Interviewer: The target is the sulfur relay protein DsrH from Shewanella: MILHLIQQSPNQDRALACCLPFVQNHDTIMLLGDSINALLLAEWQNRLQPLNVRMLTVDVQARGLTQRLSHCTQISYQEFVSLSLNHSKVISW

The starting binder is a nanobody, numbered sequentially rather than by an antibody scheme: ELQLVESGGGLVQAGGSLTVSCAASGRLSDAVANGWSRQAPGKERELVAVIYRDDSLQYADTVKGRFTISRDNAKNTLYLQMNSLKPEDTAMYYCAAIRKGSEIRPYWGQGTQVTVSG

Computed backbone of the complex, before any changes:
């Protein structure tokens, strides 16, 4: 199981687009910082819908997206630590 | 760079006890979290125990009441005391440190084997 970290939105770089072909069934995508803005785009909502996606509640709140991303799985920093320790590998894109 | 070296693994009878240790080359007190994970042959790595910088603790349900994580900041050593060991506890045990920063990427040791017979 691989934890994929994405820190930039698709408008800023190609990290998320380059990551997706390497995501396996049990892998997790962790959206950090501005990358959560990807889920404001219908294309990316559709591409990410079948995948295990997580984001930080603090990142959502800091960007004023609490209502718009309320349907997404949001986690605390301690839950992020636990997630990283449950994956054998962490890759930053 | 931070290096982690586990020790104290071995063969132990079911119902027995064992303590594994993790020596760090840098200050463990600088980590956001220190922990133990384990991996049995053919299985995914799983969290066993975490101690956070504020000394709060987290345990996997499968080890609660049997295992105790502790940290000695003066010796830069992380411990896992394992009691009432079962054959299903057989695994490679890995020490981890998560350093301060925006990116959570654990530093892992090479692991120490714990084998529970009987």
């Amino acid at each position: 199981m691989i934890l994929h970290l994405i820190q930039q939105s698709p408008n800023q770089d190609r990290a998320l687009a380059c990551c997706l072909p390497f995501v396996q069934n049990h892998d997790t995508i962790m959206l950090l910082g501005d990358s959560i803005n990807a889920l404001l785009l219908a294309e990316w909502q559709n591409r990410l819908q079948p995948l295990n996606v997580r984001m930080l509640t603090v990142d959502v709140q800091a960007r004023g997206l609490t209502q718009r991303l309320s349907h997404c799985t949001q986690i605390s920093y301690q839950e992020f630590v636990s997630l990283s320790l449950n994956h054998s590998k962490v890759i930053s894109w | 760079e931070l290096q982690l070296v586990e020790s104290g693994g071995g063969l132990v009878q079911a119902g027995g006890s064992l303590t594994v240790s993790c020596a760090a080359s840098g200050r463990l007190s600088d980590a956001v979290a220190n922990g133990w994970s384990r991996q049995a042959p053919g299985k995914e790595r799983e969290l066993v125990a975490v101690i956070y910088r504020d000394d709060s603790l987290q345990y996997a349900d499968t080890v609660k009441g049997r295992f105790t994580i502790s940290r000695d900041n003066a010796k830069n050593t992380l411990y896992l005391q394992m009691n009432s060991l079962k054959p299903e506890d057989t695994a490679m045990y890995y020490c981890a440190a998560i350093r301060k920063g925006s990116e959570i990427r654990p530093y892992w040791g090479q692991g120490t084997q714990v084998t529970v017979s009987g």

Designer: Every structure and every effect on binding here is a computed prediction, not a measurement.

Interviewer: Evaluate Val32Ile+Ala96Tyr+Arg105Asn in the nanobody: better binder, worse binder, or equivalent?

Designer: A worse binder, by prediction. Originally, binder Val32 rests against target Tyr77, while binder Ala96 and Arg105 graze target Leu85 and Val90, respectively. The mutant has no reliably placed complex. Tyrosine may be too bulky for framework position 96, but the edits cannot be judged separately.

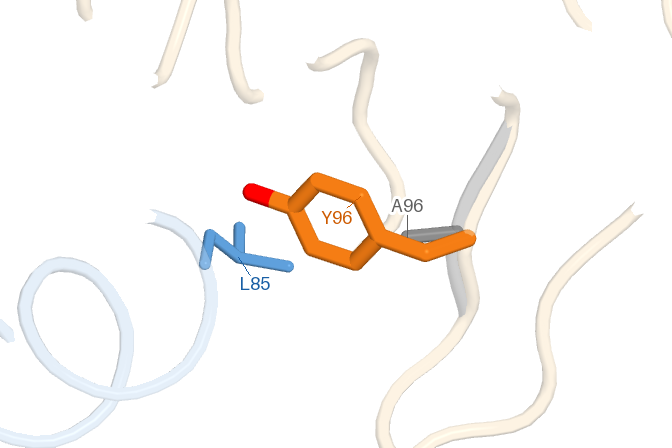
Ala96Tyr overlaid on the earlier pose beside target Leu85, with the old side chain gray, the new one orange and the target blue. In every panel, a dashed line is a polar contact in that particular model; some don't hold up in repeat predictions, and the text doesn't count them.

Interviewer: Does Tyr52Asn help or hurt?

Designer: It is predicted to hurt. Tyr52, in the binder's CDR2 loop, lies against target Gln78 and Val81 and hydrogen-bonds to the Gln78 backbone. With asparagine the docking becomes uncertain, perhaps because a small polar group cannot cover that stretch of helix.

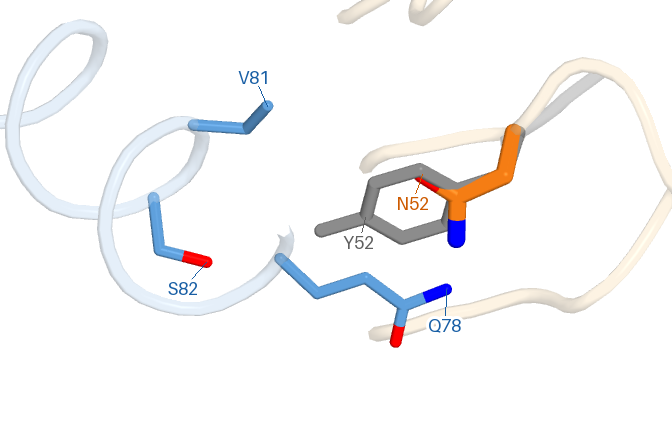
Tyr52Asn overlaid on the earlier pose, with target Gln78, Val81 and Ser82.

Interviewer: Should I expect Tyr52Thr to boost binding?

Designer: No, expect a decline. Threonine keeps a hydroxyl but lacks the ring's reach toward target Gln78 and Val81, and again no dependable pose emerges. That suggests the ring matters.

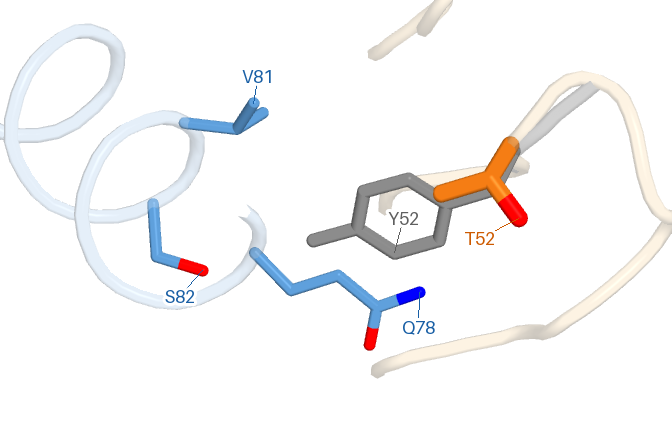
Tyr52Thr overlaid on the earlier pose, with target Gln78, Val81 and Ser82.

Interviewer: Is Ala96Glu+Ile104Val better, worse, or equivalent?

Designer: Worse, as modelled. Ile104, in the binder's CDR3 loop, originally meets target Tyr77 and Phe80. Valine would trim that hydrophobic contact, and glutamate would put a charge near target Leu85. Either could be responsible, and the mutant's placement is too uncertain to tell.

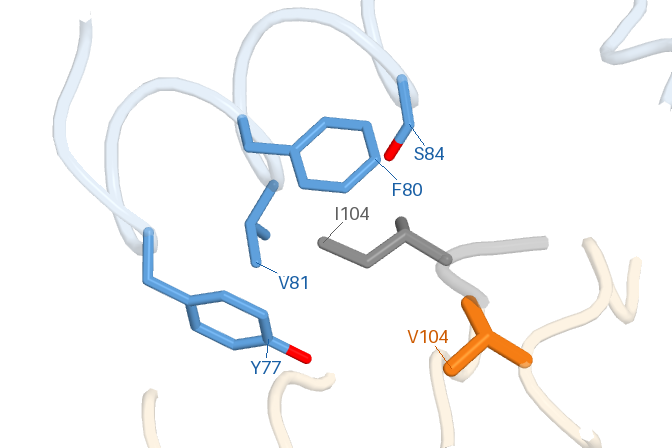
Ile104Val overlaid on the earlier pose, with target Tyr77, Phe80, Val81 and Ser84.

Interviewer: Does Val50Tyr+Ser102Phe+Arg105Asn help or hurt?

Designer: It hurts in the prediction, so the starting design stays. The original side chains only brush the target: Val50 at its Leu85, Ser102 at its Gln7 and Leu32, and Arg105 at its Val90. The new rings may not fit, but without a trustworthy pose that is conjecture.

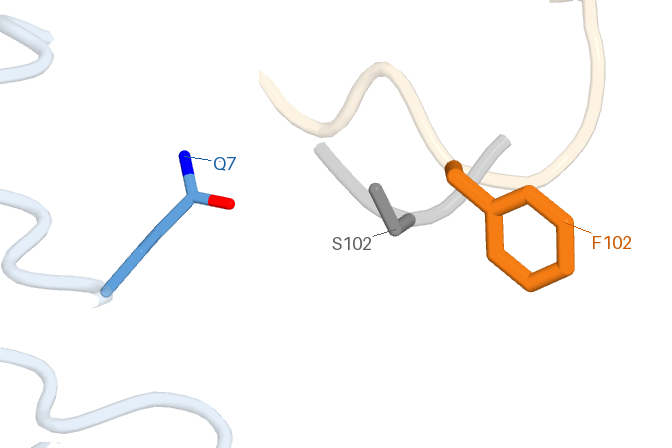
Ser102Phe overlaid on the earlier pose, with target Gln7.

Interviewer: Should I expect Tyr52Phe to boost binding?

Designer: Yes, a boost is predicted, and this becomes the best design so far. Phenylalanine gives up the backbone hydrogen bond but still covers target Gln78 and Val81, so the ring appears to be the useful part. Elsewhere, binder Ser56 gains a hydrogen bond to target Gln78 and binder Val50 settles against target Leu85, while binder Val32 leaves target Tyr77.

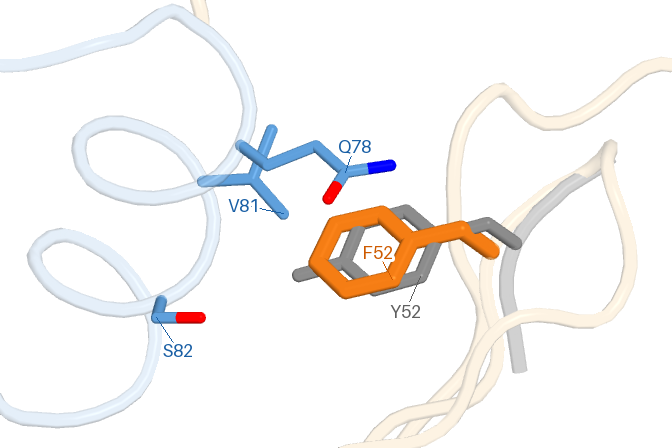
Tyr52Phe with target Gln78, Val81 and Ser82.

Interviewer: Evaluate Ile104Thr: better, worse, or equivalent?

Designer: Computed to be worse. Threonine still touches target Tyr77 and Phe80 and even adds hydrogen bonding to target Ser84. I infer that this does not repay the loss of hydrophobic surface beside aromatic rings, since polar groups must shed water to be buried.

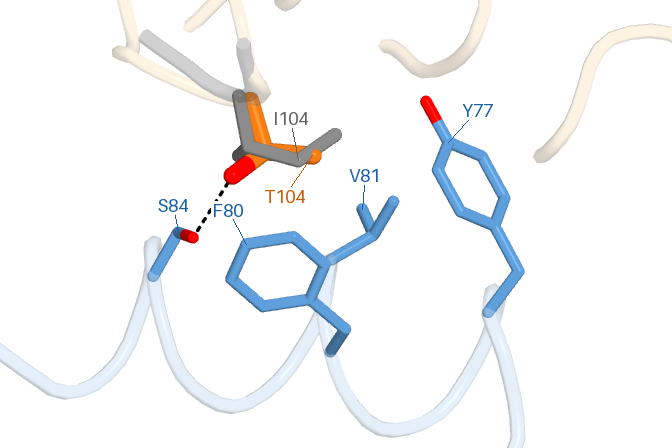
Ile104Thr with target Tyr77, Phe80, Val81 and Ser84.

Interviewer: Does Lys100Asp+Glu103Ile help or hurt?

Designer: It helps, by prediction, and both edits carry forward. Binder position 103 trades a hydrogen bond to target Ser92 for packing against target Gln7. Binder Asp100 just reaches target Tyr77, where lysine had no lasting contact. Either the packing or the rearranged charges on CDR3 could account for the gain.

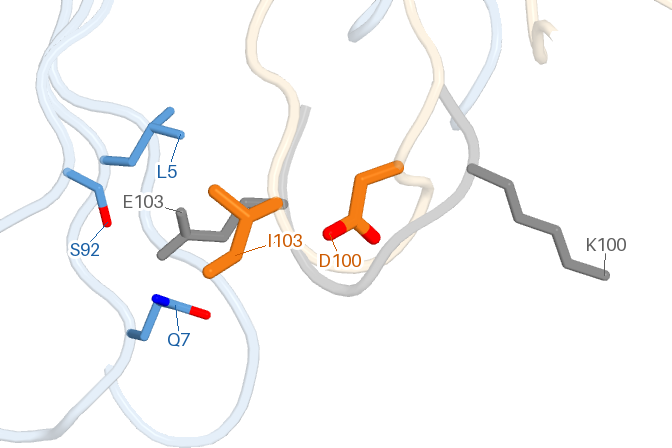
Glu103Ile+Lys100Asp with target Leu5, Gln7 and Ser92.

Interviewer: Should I expect a boost from Phe52Gln+Pro106Tyr?

Designer: No, expect a decline. Binder Gln52 keeps target Gln78 but loses Val81. Binder Tyr106 hydrogen-bonds to target Ser84 and keeps target Val90, but gives up proline's contact with target Leu85. Binder Ile103 also leaves target Gln7. Losing the ring at 52 fits the earlier declines, though it is not isolated here.

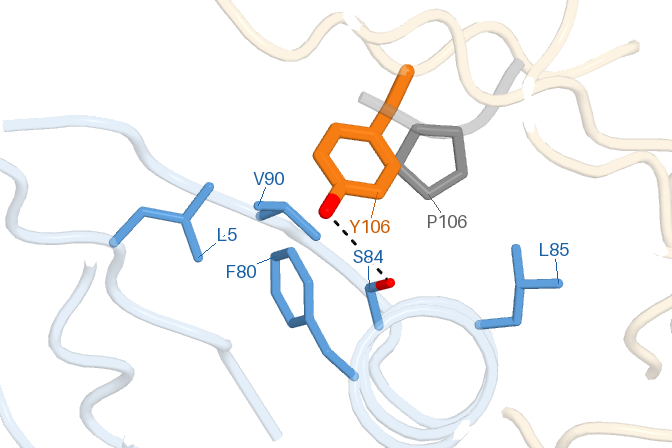
Pro106Tyr with target Leu5, Phe80, Ser84, Leu85 and Val90.

Interviewer: Is Val50Met+Gln58Asn+Ala96Trp better, worse, or equivalent?

Designer: Far worse, as predicted by the modelling. Binder Val50 and Ala96 sit by target Leu85, and binder Gln58 hydrogen-bonds to target Ser82. Larger side chains could crowd the leucine, and the shorter asparagine might miss the serine, but the mutant yields no credible pose to check.

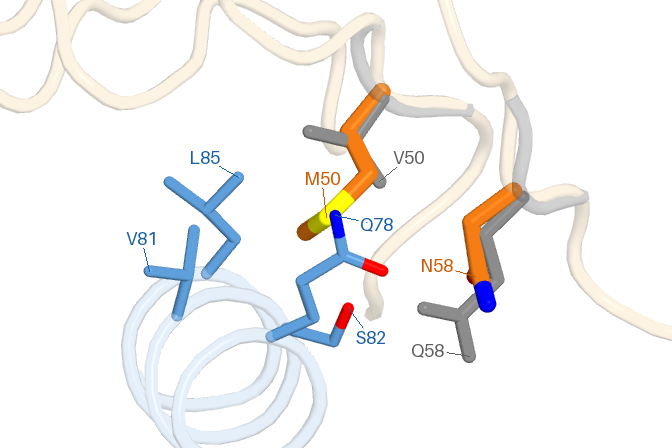
Gln58Asn+Val50Met overlaid on the earlier pose, with target Gln78, Val81, Ser82 and Leu85.

Interviewer: Does Ile103Leu+Pro106Val help or hurt?

Designer: Neither, in the prediction, so the edits are not kept. Binder Leu103 meets target Gln7 as isoleucine did, and binder Val106 retains target Val90 but not Leu85. Elsewhere, gains at target Val81 and His87 accompany losses at target Met1 and Leu85, and may simply offset them.

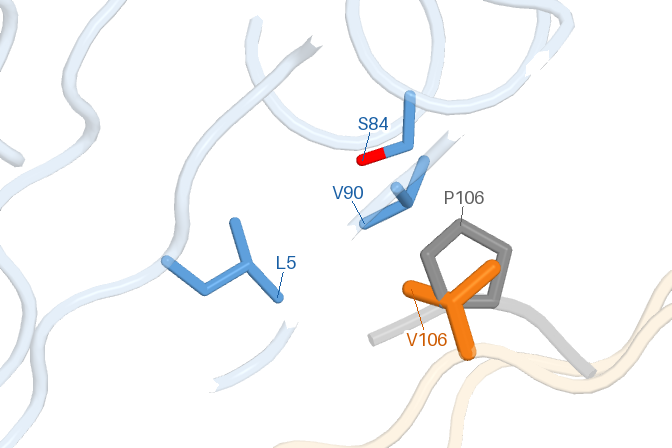
Pro106Val with target Leu5, Ser84 and Val90, the old binder overlaid on the new pose.

Interviewer: Should I expect Ile98Trp to boost binding?

Designer: No, expect a steep decline. Binder Ile98 nestles against target Val81 and Leu85, a helical turn apart. With tryptophan, the binder cannot be placed with confidence. The space there is probably too tight for a large ring.

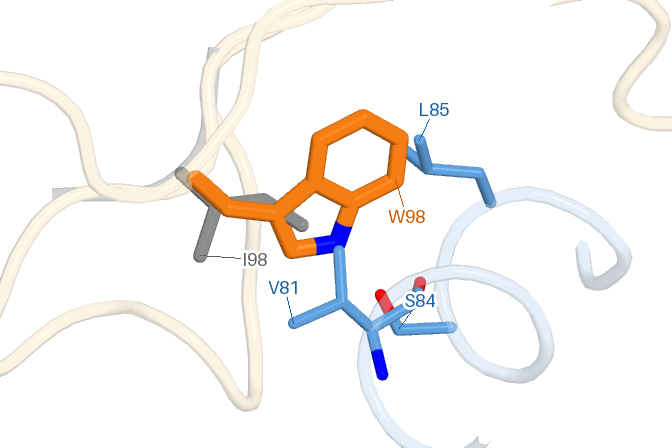
Ile98Trp overlaid on the earlier pose, with target Val81, Ser84 and Leu85.

Interviewer: Evaluate Ser102Gly: better, worse, or equivalent?

Designer: A better binder by prediction, and now the best design so far. Serine had no stable contact, and glycine only skims target Gln7. However, binder Asp100 gains a hydrogen bond to target Tyr77 and binder Ile103 reaches target Leu5, while some packing on target Ser82 and Leu85 is lost. Glycine's backbone freedom may let CDR3 seat its neighbours better.

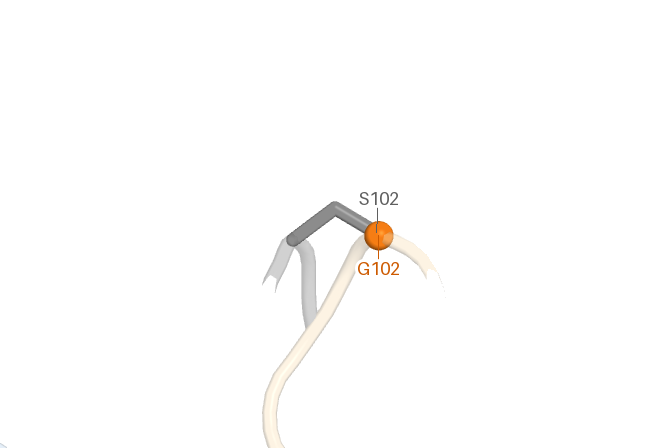
Ser102Gly, with no target residue near enough to draw.

Interviewer: Does Ala31Ile+Ile104Leu help or hurt?

Designer: It is predicted to help, and both edits stay. Binder position 31, in CDR1, makes no consistent contact either way, and binder Leu104 touches target Phe80 and Val81 just as isoleucine did. The contacts do not explain the gain.

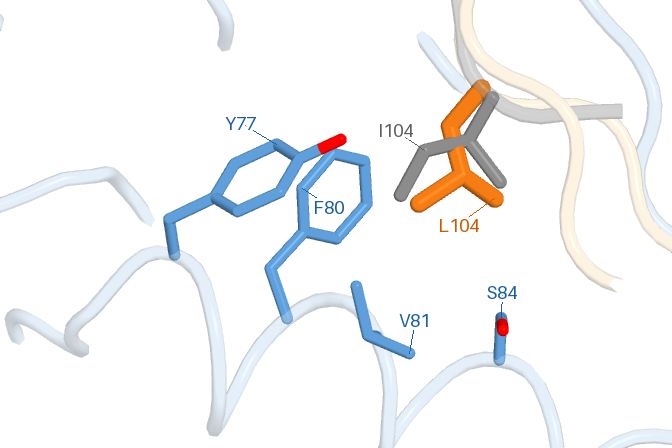
Ile104Leu with target Tyr77, Phe80, Val81 and Ser84.

Interviewer: Should I expect a boost from Gln58Glu+Ile98Val+Pro106Val?

Designer: Yes, the prediction is a boost, and all three carry forward. Binder Glu58 keeps the hydrogen bond to target Ser82, and binder Val98 still meets target Val81 and Leu85. Binder Val106 adds target Ser84 to its Val90 contact, and binder Leu47 regains target Ser82. Compact valines may fit the helix well, but no single edit can take the credit.

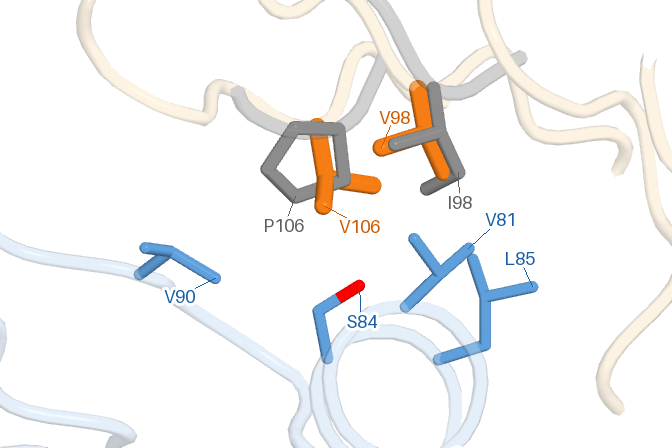
Ile98Val+Pro106Val with target Val81, Ser84, Leu85 and Val90.

Interviewer: Is Leu104Ile better, worse, or equivalent?

Designer: Worse, as computed, so leucine stays. Isoleucine holds target Phe80 but loses Val81. This reversal isolates binder position 104, and suggests that leucine, branching farther from the backbone, spans the patch better in this design.

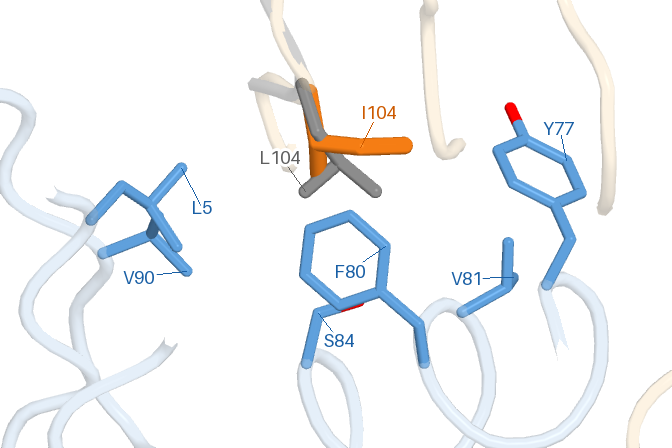
Leu104Ile with nearby target residues, including Tyr77, Phe80, Val81 and Ser84.

Interviewer: Does Val98Tyr+Ile103His help or hurt?

Designer: It hurts badly in the prediction. Binder Tyr98 hydrogen-bonds to target Ser84 and the Val81 backbone but loses target Leu85, while binder His103 keeps target Gln7 and loses Ser92. Framework Ser37 and Glu44 also lose their hydrogen bonds to the target backbone at Leu85 and Met1. A bulky ring at 98 may displace the binder, consistent with the tryptophan result, though histidine could contribute.

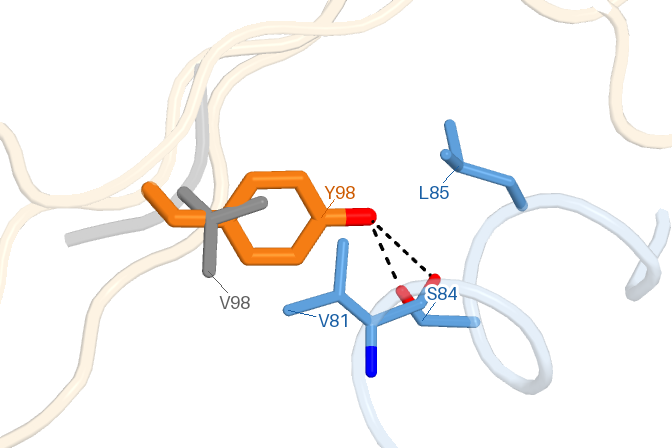
Val98Tyr with target Val81, Ser84 and Leu85, the old binder overlaid on the new pose.

Interviewer: Should I expect Asp100Ile+Val106Thr to boost binding?

Designer: No, expect a decline. Binder Ile100 replaces the hydrogen bond to target Tyr77 with packing. Binder Thr106 keeps target Ser84 and Val90 but brings a hydroxyl to a partly hydrophobic spot, and binder Ile103 loses target Ser92. Either edit could carry the cost.

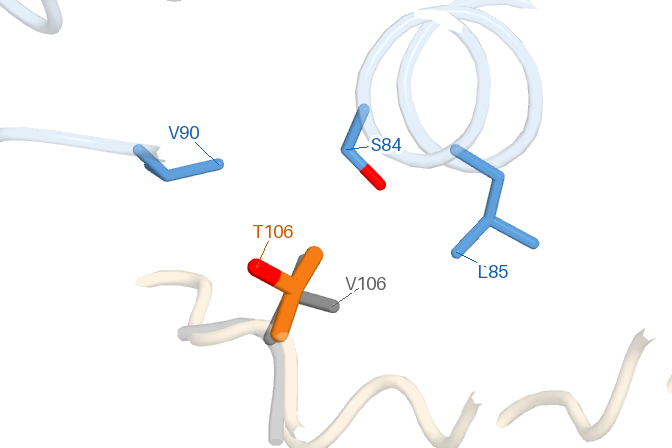
Val106Thr with target Ser84, Leu85 and Val90.

Interviewer: Which design is best overall?

Designer: The one carrying Ala31Ile+Tyr52Phe+Gln58Glu+Ile98Val+Lys100Asp+Ser102Gly+Glu103Ile+Ile104Leu+Pro106Val. It is predicted to bind far better than the start, with a confidently modelled interface. Its sequence is: ELQLVESGGGLVQAGGSLTVSCAASGRLSDIVANGWSRQAPGKERELVAVIFRDDSLEYADTVKGRFTISRDNAKNTLYLQMNSLKPEDTAMYYCAAVRDGGILRVYWGQGTQVTVSG

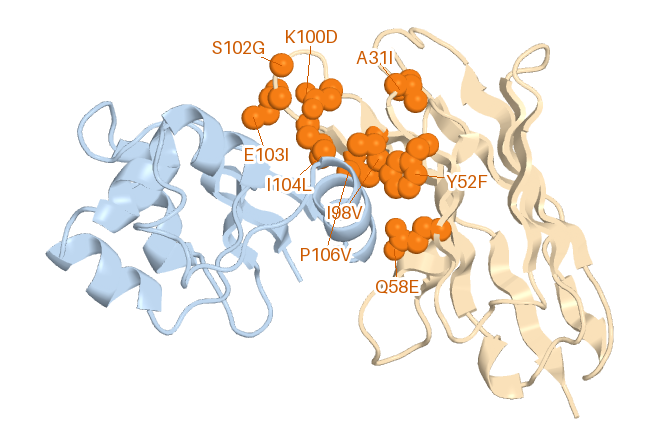
The whole final complex, with the target pale blue, the binder pale orange and side chains that differ from the start as orange spheres.

Interviewer: What does this target want from a binder?

Designer: The predictions favor closely fitted hydrophobic cover over the target's helical stretch from Tyr77 to Asn86. That means phenylalanine at binder position 52 against target Gln78 and Val81, leucine at 104 against target Phe80 and Val81, and a compact aliphatic residue at 98 against target Val81 and Leu85. Binder Leu47, Val50 and Trp108 also surround that leucine. Binder Ile103 and Val106 extend the cover to the target's strands, and glycine is favored at 102, perhaps for loop shape.

Polar contacts complete the modelled interface: binder Ser56, Glu58 and Asp100 hydrogen-bond to target Gln78, Ser82 and Tyr77, respectively, while framework Ser37, Glu44 and Trp108 bond to the target backbone.

The predictions disfavor large rings at binder position 98, small polar residues at 52 and threonine at 104. Bulk at 50 and bulk or charge at 96 are also suspect, though they appear only alongside other edits. Extra hydrogen bonds do not seem to compensate for a poorer hydrophobic fit.